Mutations in a minibinder against an acyl-CoA ligase

The target is the exosortase A-associated acyl-CoA ligase (AMP-forming) from Betaproteobacteria.

Target sequence, possibly a single domain of the protein: MLLGRNADLISIAGKRSSLAYLDHQITAIPGVVDGAFFEPDAASPHGITRLCAFAVAPQLTGRQVLARLRQRVDPAFLPRPLFLVDALPRNSTGKLPRADLQALYESCRTTFRDASR

Starting binder sequence: GDEEIEVALEFLFDPSIKDEEEAKFRFYWFYKNFFGPPGVSEEEKERILDIAAKRFKKVKKEELKKILKAAEEEGLEKAFKLFLKLLEKIKQ

All structures and effects on binding described here are computed predictions, and none has been measured.

Would D14Y with F34Q change the predicted binding of the starting binder, which serves as the template? Yes, binding is predicted to be far weaker. In the template, the binder's loop residue D14 forms a salt bridge with target R50, and F34 in helix 2 rests against target R63 and L66. Tyrosine removes the charge, glutamine puts a polar amide in place of a hydrophobic ring, and the variant cannot be placed reliably on the target. Either mutation could be responsible.

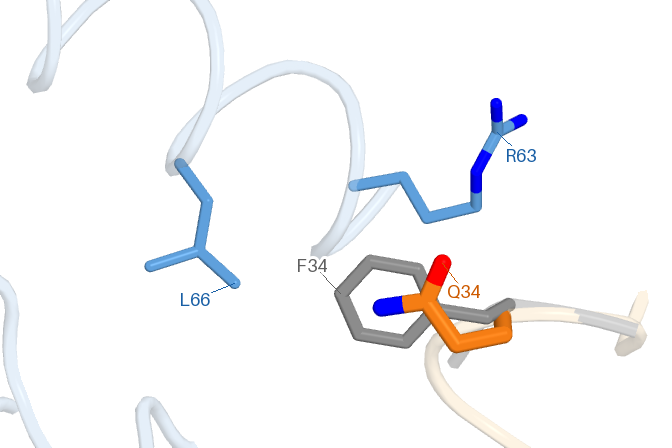
F34Q beside target R63 and L66, with the old side chain in gray, the new one in orange and target residues in blue. Only one of the repeated predictions is pictured each time, with dashes for its possible hydrogen bonds; the text follows the consensus of the predictions, so the two can differ.

Predicted gain, loss or no change from D14E with F25E? A large loss. Glutamate keeps the charge that D14 offers target R50, so suspicion falls mainly on F25E, although the pair does not separate them. The F25 ring projects from helix 2 into a patch made of target P81, F83, R109, F112 and R113. A carboxylate probably suits the nonpolar part of that patch poorly, and no dependable bound structure emerges.

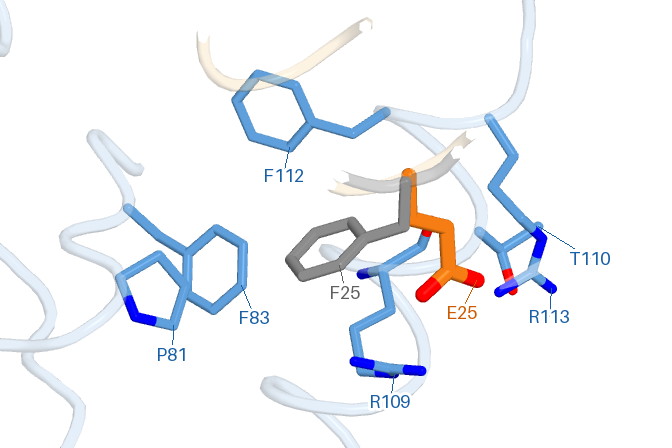
F25E laid onto the template's pose, with target P81, F83, R109, T110, F112 and R113.

Does the V7Y and E21D variant show enhanced predicted affinity over the template? No, diminished. In helix 1, Y7 keeps valine's contacts with target L78 and R80, and also reaches target P75, hydrogen bonding to its backbone. In helix 2, however, the shorter D21 loses the salt bridge that E21 makes with target R113. Elsewhere, binder E4 gains a salt bridge to target R63, while binder S16 leaves target I48. The new contacts apparently fail to repay the losses.

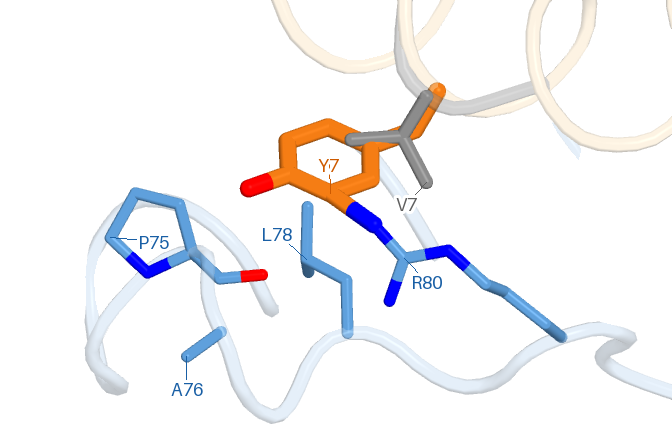
V7Y with target P75, A76, L78 and R80.

Would K32F with F34Y be expected to bind any differently from the template? Yes, far more weakly. Both positions lie in helix 2. K32 lies along target F112 and hydrogen bonds to the backbone of target D114 and R117, bonds that a phenylalanine side chain cannot make. Tyrosine adds a hydroxyl to the ring that meets target R63 and L66. The variant's placement is too uncertain to show which change does the harm.

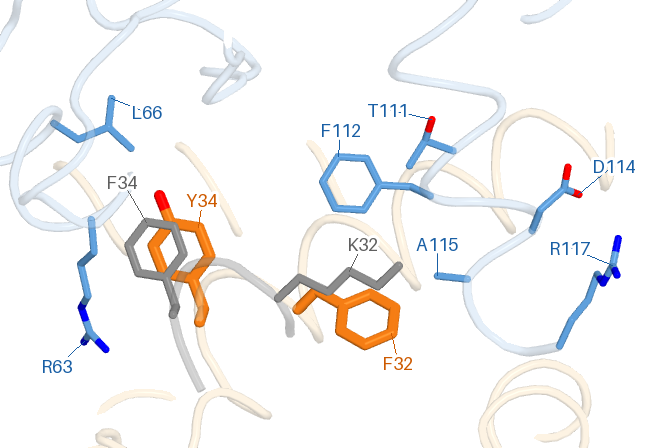
K32F and F34Y with target R63, L66, T111, F112, D114, A115 and R117.

Gain, loss or no change in modelled binding from S16P with R26E? A large loss. The binder's loop residue S16 touches target I48, and R26 in helix 2 sits near the like charge of target R50. Reversing that charge looks helpful on paper, yet no convincing complex results. Proline may distort the loop, or E26 may clash electrostatically with the binder's own acidic residues.

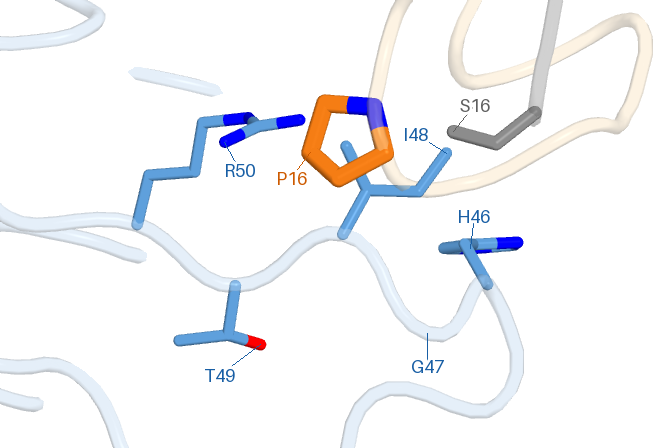
S16P laid onto the template's pose, with target H46, G47, I48, T49 and R50.

Does S16L enhance predicted affinity over the template? No, it is comparable. Leucine lies against target I48 just as serine does and finds no new partner. Extra hydrophobic bulk seems to offer little at this loop position, and the template keeps its serine.

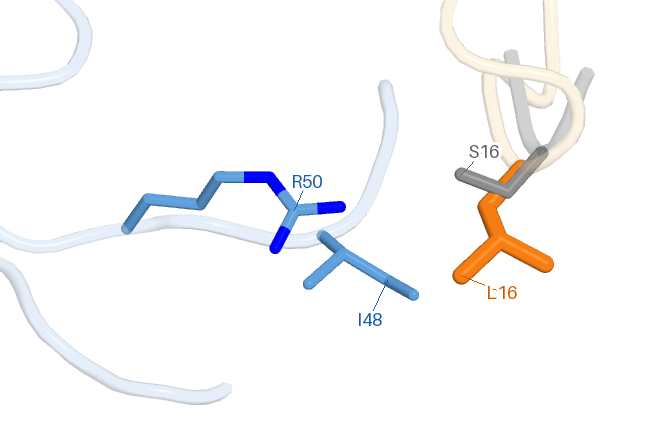
S16L with target I48 and R50.

Would F25S alone alter how the binder is predicted to hold the target? Yes, the predicted hold is far weaker. Small, polar serine cannot cover the surface that phenylalanine spans across target P81, F83, R109, F112 and R113, and the binder no longer settles into a trustworthy position. This single mutation isolates F25 as important, probably because its ring buries the target's aromatic side chains and the nonpolar stems of its arginines.

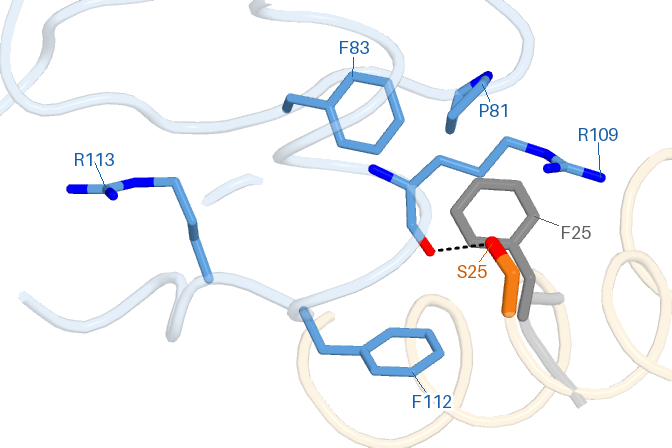
F25S with target P81, F83, R109, F112 and R113.

Is a gain, a loss or no change expected from F25E with K32D? A large loss. Helix 2 gives up both the F25 ring and the lysine that reaches target F112 and the backbone of target D114 and R117. No reliable binding mode remains. Although the target is rich in arginine here, added negative charge appears to be no substitute for close packing.

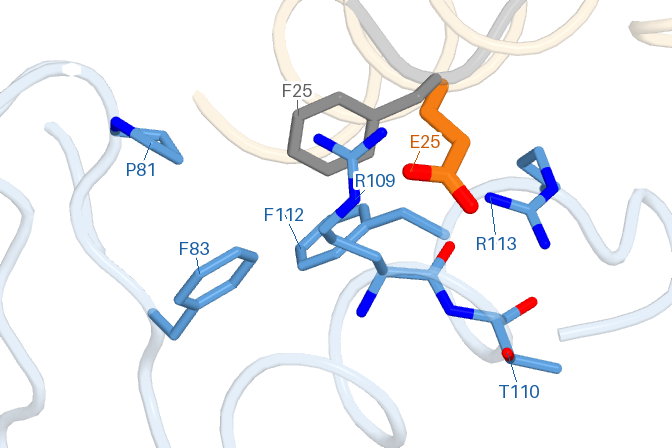
F25E overlaid on the template's pose, near target P81, F83, R109, T110, F112 and R113.

Does the E3F and S16M variant show enhanced computed affinity? No, diminished. In helix 1, F3 spreads over target R70, P75 and L78, but gives up the salt bridge between E3 and target R70. M16 keeps the loop's contact with target I48. Since leucine is tolerated at position 16, the missing salt bridge is the likelier cause, though neither mutation is tested alone.

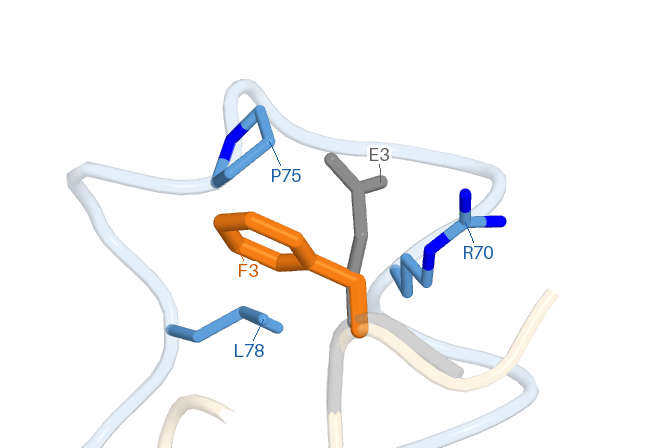
E3F with target R70, P75 and L78.

Would E21R with F34I make any difference to predicted binding? No, essentially none. R21 still touches target R113, but like charges now replace a salt bridge, and I34 only grazes target R63 and L66, where phenylalanine sat closely. Meanwhile binder K24 comes against target R113, and binder N33 forms a backbone-to-backbone hydrogen bond with target R63. These additions may offset the losses. The starting binder remains the template.

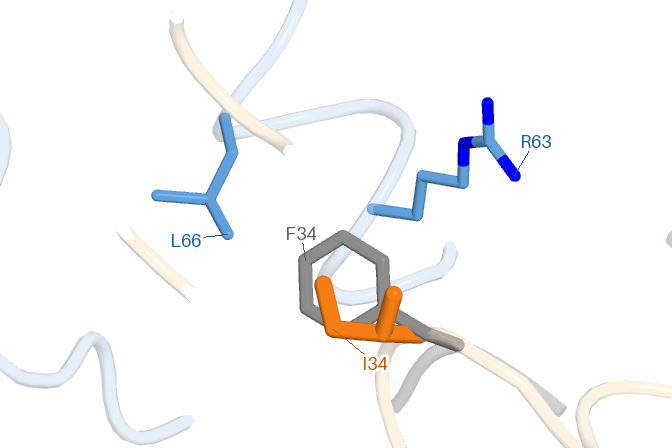
F34I with target R63 and L66.

Predicted gain, loss or no change from Y28N with K32F? A large gain, and this design becomes the template. In helix 2, the bulky Y28 lay across target F112, R113, D114 and A115, whereas the compact N28 touches target F112 and hydrogen bonds to its backbone. F32 trades lysine's hydrogen bonds for nonpolar contact with target F112 and A115.

The surroundings adjust too. Binder K24, W29 and L76 pick up target R113, F83 and S116, respectively, while binder F25 loses target P81 and binder E77 loses target A115. Plausibly the smaller residue at 28 makes room for a ring at 32. K32F fares badly alongside F34Y, so its value may depend on its neighbors, and the credit here belongs to the pair.

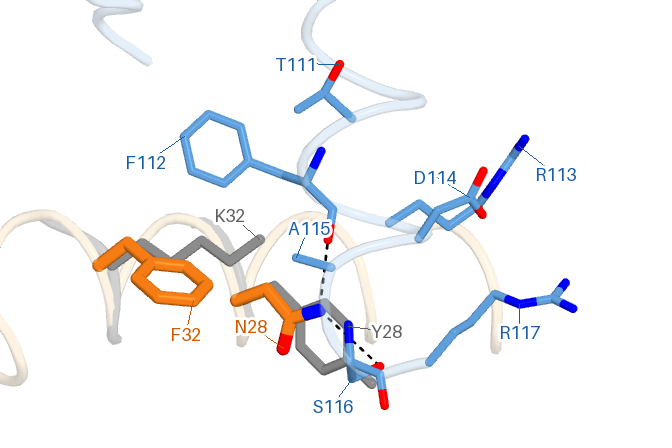
Y28N and K32F with the target stretch from T111 to R117.

Does adding E22D and P37L enhance predicted affinity over the new template? No, it is diminished. D22 in helix 2 keeps the salt bridge to target R109. The binder's loop residue P37 only brushes target T61, and leucine there makes no lasting contact. Binder E10 even gains a salt bridge to target R80. The contacts do not explain the decline, though aspartate's lower helix propensity or a looser loop could contribute.

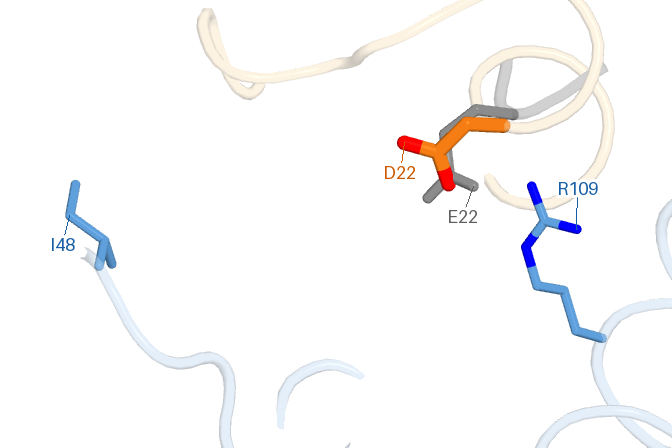
E22D with target I48 and R109.

Would K24R be expected to bind the target any differently? Yes, more strongly, and it joins Y28N and K32F in the template. Arginine keeps this helix 2 position against target R113 and adds a hydrogen bond to target S116, while binder E4 gains a salt bridge to target R70. The longer reach and broad hydrogen-bonding head of arginine seem to outweigh its closeness to the positive charge of target R117.

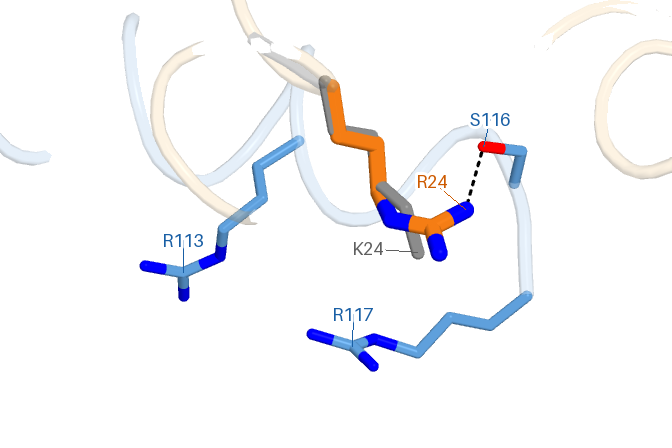
K24R with target R113, S116 and R117.

Gain, loss or no change in computed binding from I17H? A large loss. The binder's loop residue I17 hardly reaches target H46, and histidine has no stable target partner. Even so, the binder shifts, losing the salt bridges from E4 to target R70 and from D14 to target R50, along with the hydrogen bond from S16 to the backbone of target I48. Isoleucine may brace the loop so that its neighbors can bind.

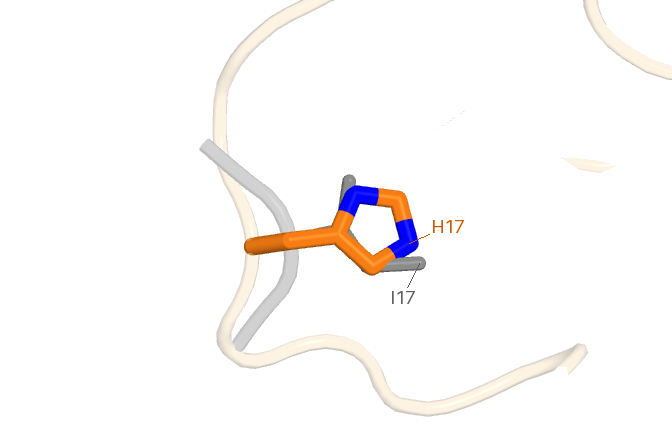
I17H with the template laid onto the new pose and no target residue near enough to draw.

Does the N28Q and E44K variant show enhanced predicted affinity? No, greatly diminished. In the template, N28 hydrogen bonds to target S116 and the backbone of target F112, and E44 in helix 3 pairs with target R63. Glutamine's extra carbon may carry the amide past its partners, and lysine would face a like charge. With no credible complex to inspect, both remain possibilities.

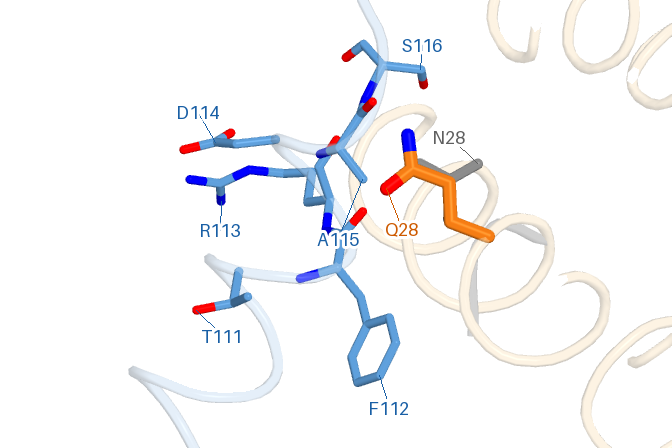
N28Q laid onto the template's pose, with the target stretch from T111 to S116.

Would R24K with L76E leave modelled binding any different from the template's? Yes, far weaker. Back as lysine, position 24 loses its hold on target R113 and S116. In helix 5, glutamate fails to keep leucine's contact with target A115 and S116. More distant contacts go too, between binder E4, S16 and K18 and target R70, I48 and P45, respectively. Undoing K24R probably explains part of the drop, and placing a charge at a nonpolar contact may add to it.

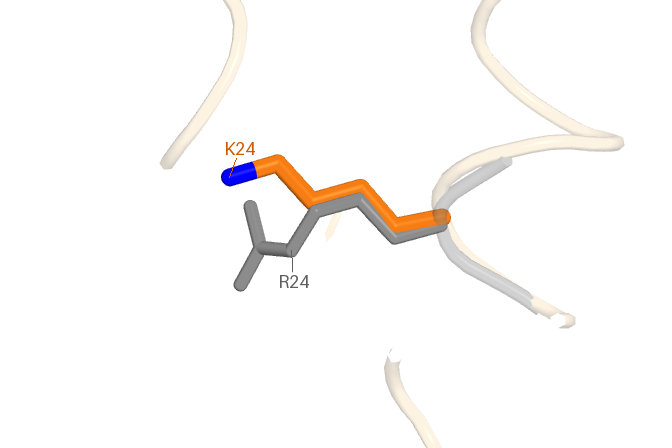
R24K with the template laid onto the new pose and no target residue within drawing range.

Is a gain, a loss or no change predicted from S16V with E77K? No appreciable change, so neither is carried forward. V16 still touches target I48 but lacks serine's hydrogen bond to its backbone. K77 in helix 5 preserves a hydrogen bond to the backbone of target R117 and adds packing against target S116 and R117. Binder E4 loses target R70, and binder K18 loses target P45 and G47. The exchanges appear roughly to balance.

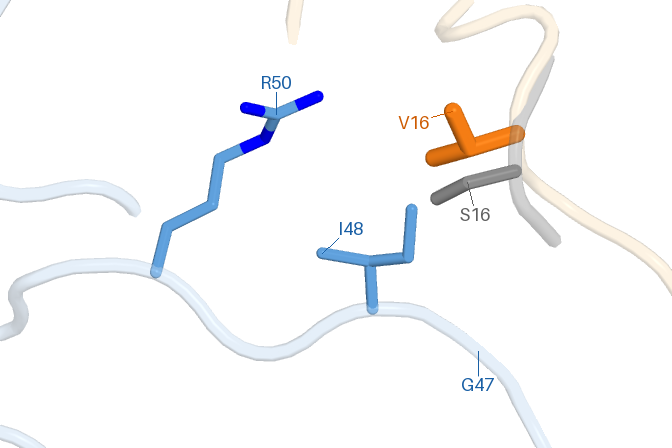
S16V with target G47, I48 and R50.

Does F11V show enhanced modelled affinity over the template? No, sharply diminished. F11 extends from helix 1 onto target R80 and P81, where a flat ring suits both arginine and proline. Valine is probably too short to span that gap and is less favorable in a helix, and the variant finds no well-defined place on the target.

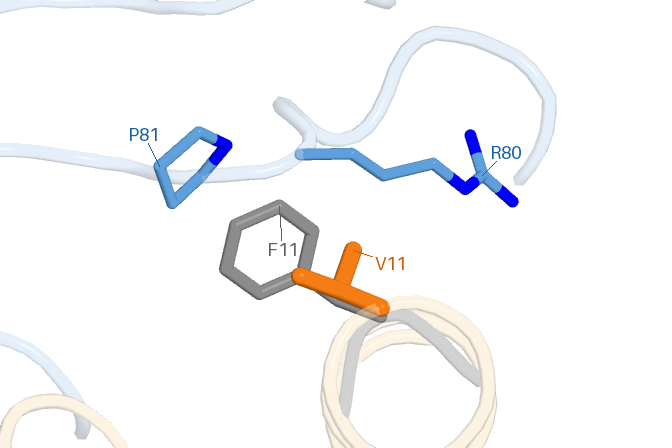
F11V laid onto the template's pose, with target R80 and P81.

Would F11L with I17L be predicted to bind any differently from the template? Yes, far more weakly. Both mutations preserve hydrophobic character, but one removes the ring facing target R80 and P81, and the other reshapes the loop side chain near target H46. The bound arrangement becomes uncertain. Each position is also sensitive when mutated alone, so either could be at fault, and shape seems to matter beyond hydrophobicity.

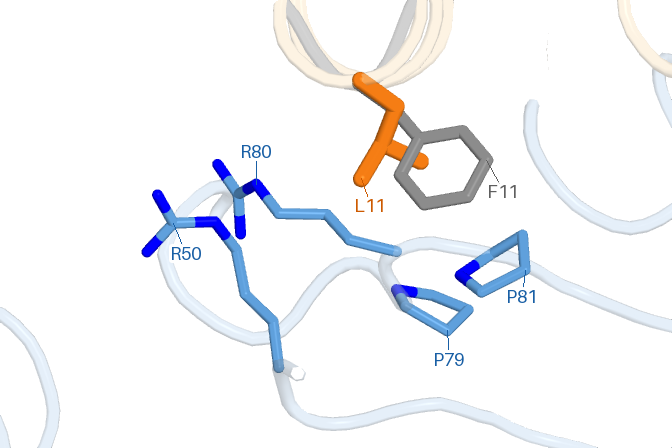
F11L laid onto the template's pose, with target R50, P79, R80 and P81.

The best design overall carries Y28N, K32F and K24R. Its interface is modelled with confidence, and it is predicted to bind far better than the starting binder.

Final binder sequence: GDEEIEVALEFLFDPSIKDEEEARFRFNWFYFNFFGPPGVSEEEKERILDIAAKRFKKVKKEELKKILKAAEEEGLEKAFKLFLKLLEKIKQ

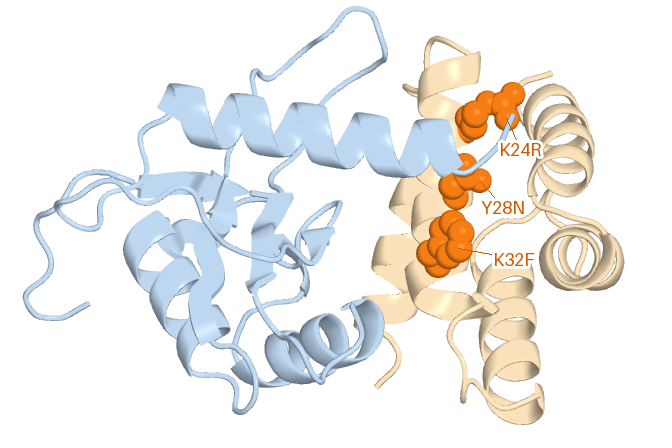
The whole final complex, with the target in pale blue, the binder in pale orange and the side chains changed by K24R, Y28N and K32F as orange spheres.

The predictions favor a binder with an aromatic center. F11 covers target R80 and P81, while F25, W29 and F32 gather around target F112, with F25 and W29 also reaching target F83. Single mutations support the importance of F11 and F25, whereas the case for W29 rests on its contacts. Near the target's C-terminus, the favored arrangement is a compact, hydrogen-bonding asparagine at 28 paired with F32, plus arginine at 24 and probably a nonpolar residue at 76.

Around this center, binder E3 and E4 pair with target R70, and binder E10, D14, E21, E22 and E44 pair with target R80, R50, R113, R109 and R63, respectively. This acidic rim looks generally worth keeping, although no single mutation tests it. Binder position 16 tolerates leucine or valine, and E21R with F34I is neutral, but I17 is best left in place despite its slight contact. The predictions argue against shrinking or charging the rings at 11 and 25, disturbing the loop at 17, and assuming that a chemically similar side chain will fit the same space.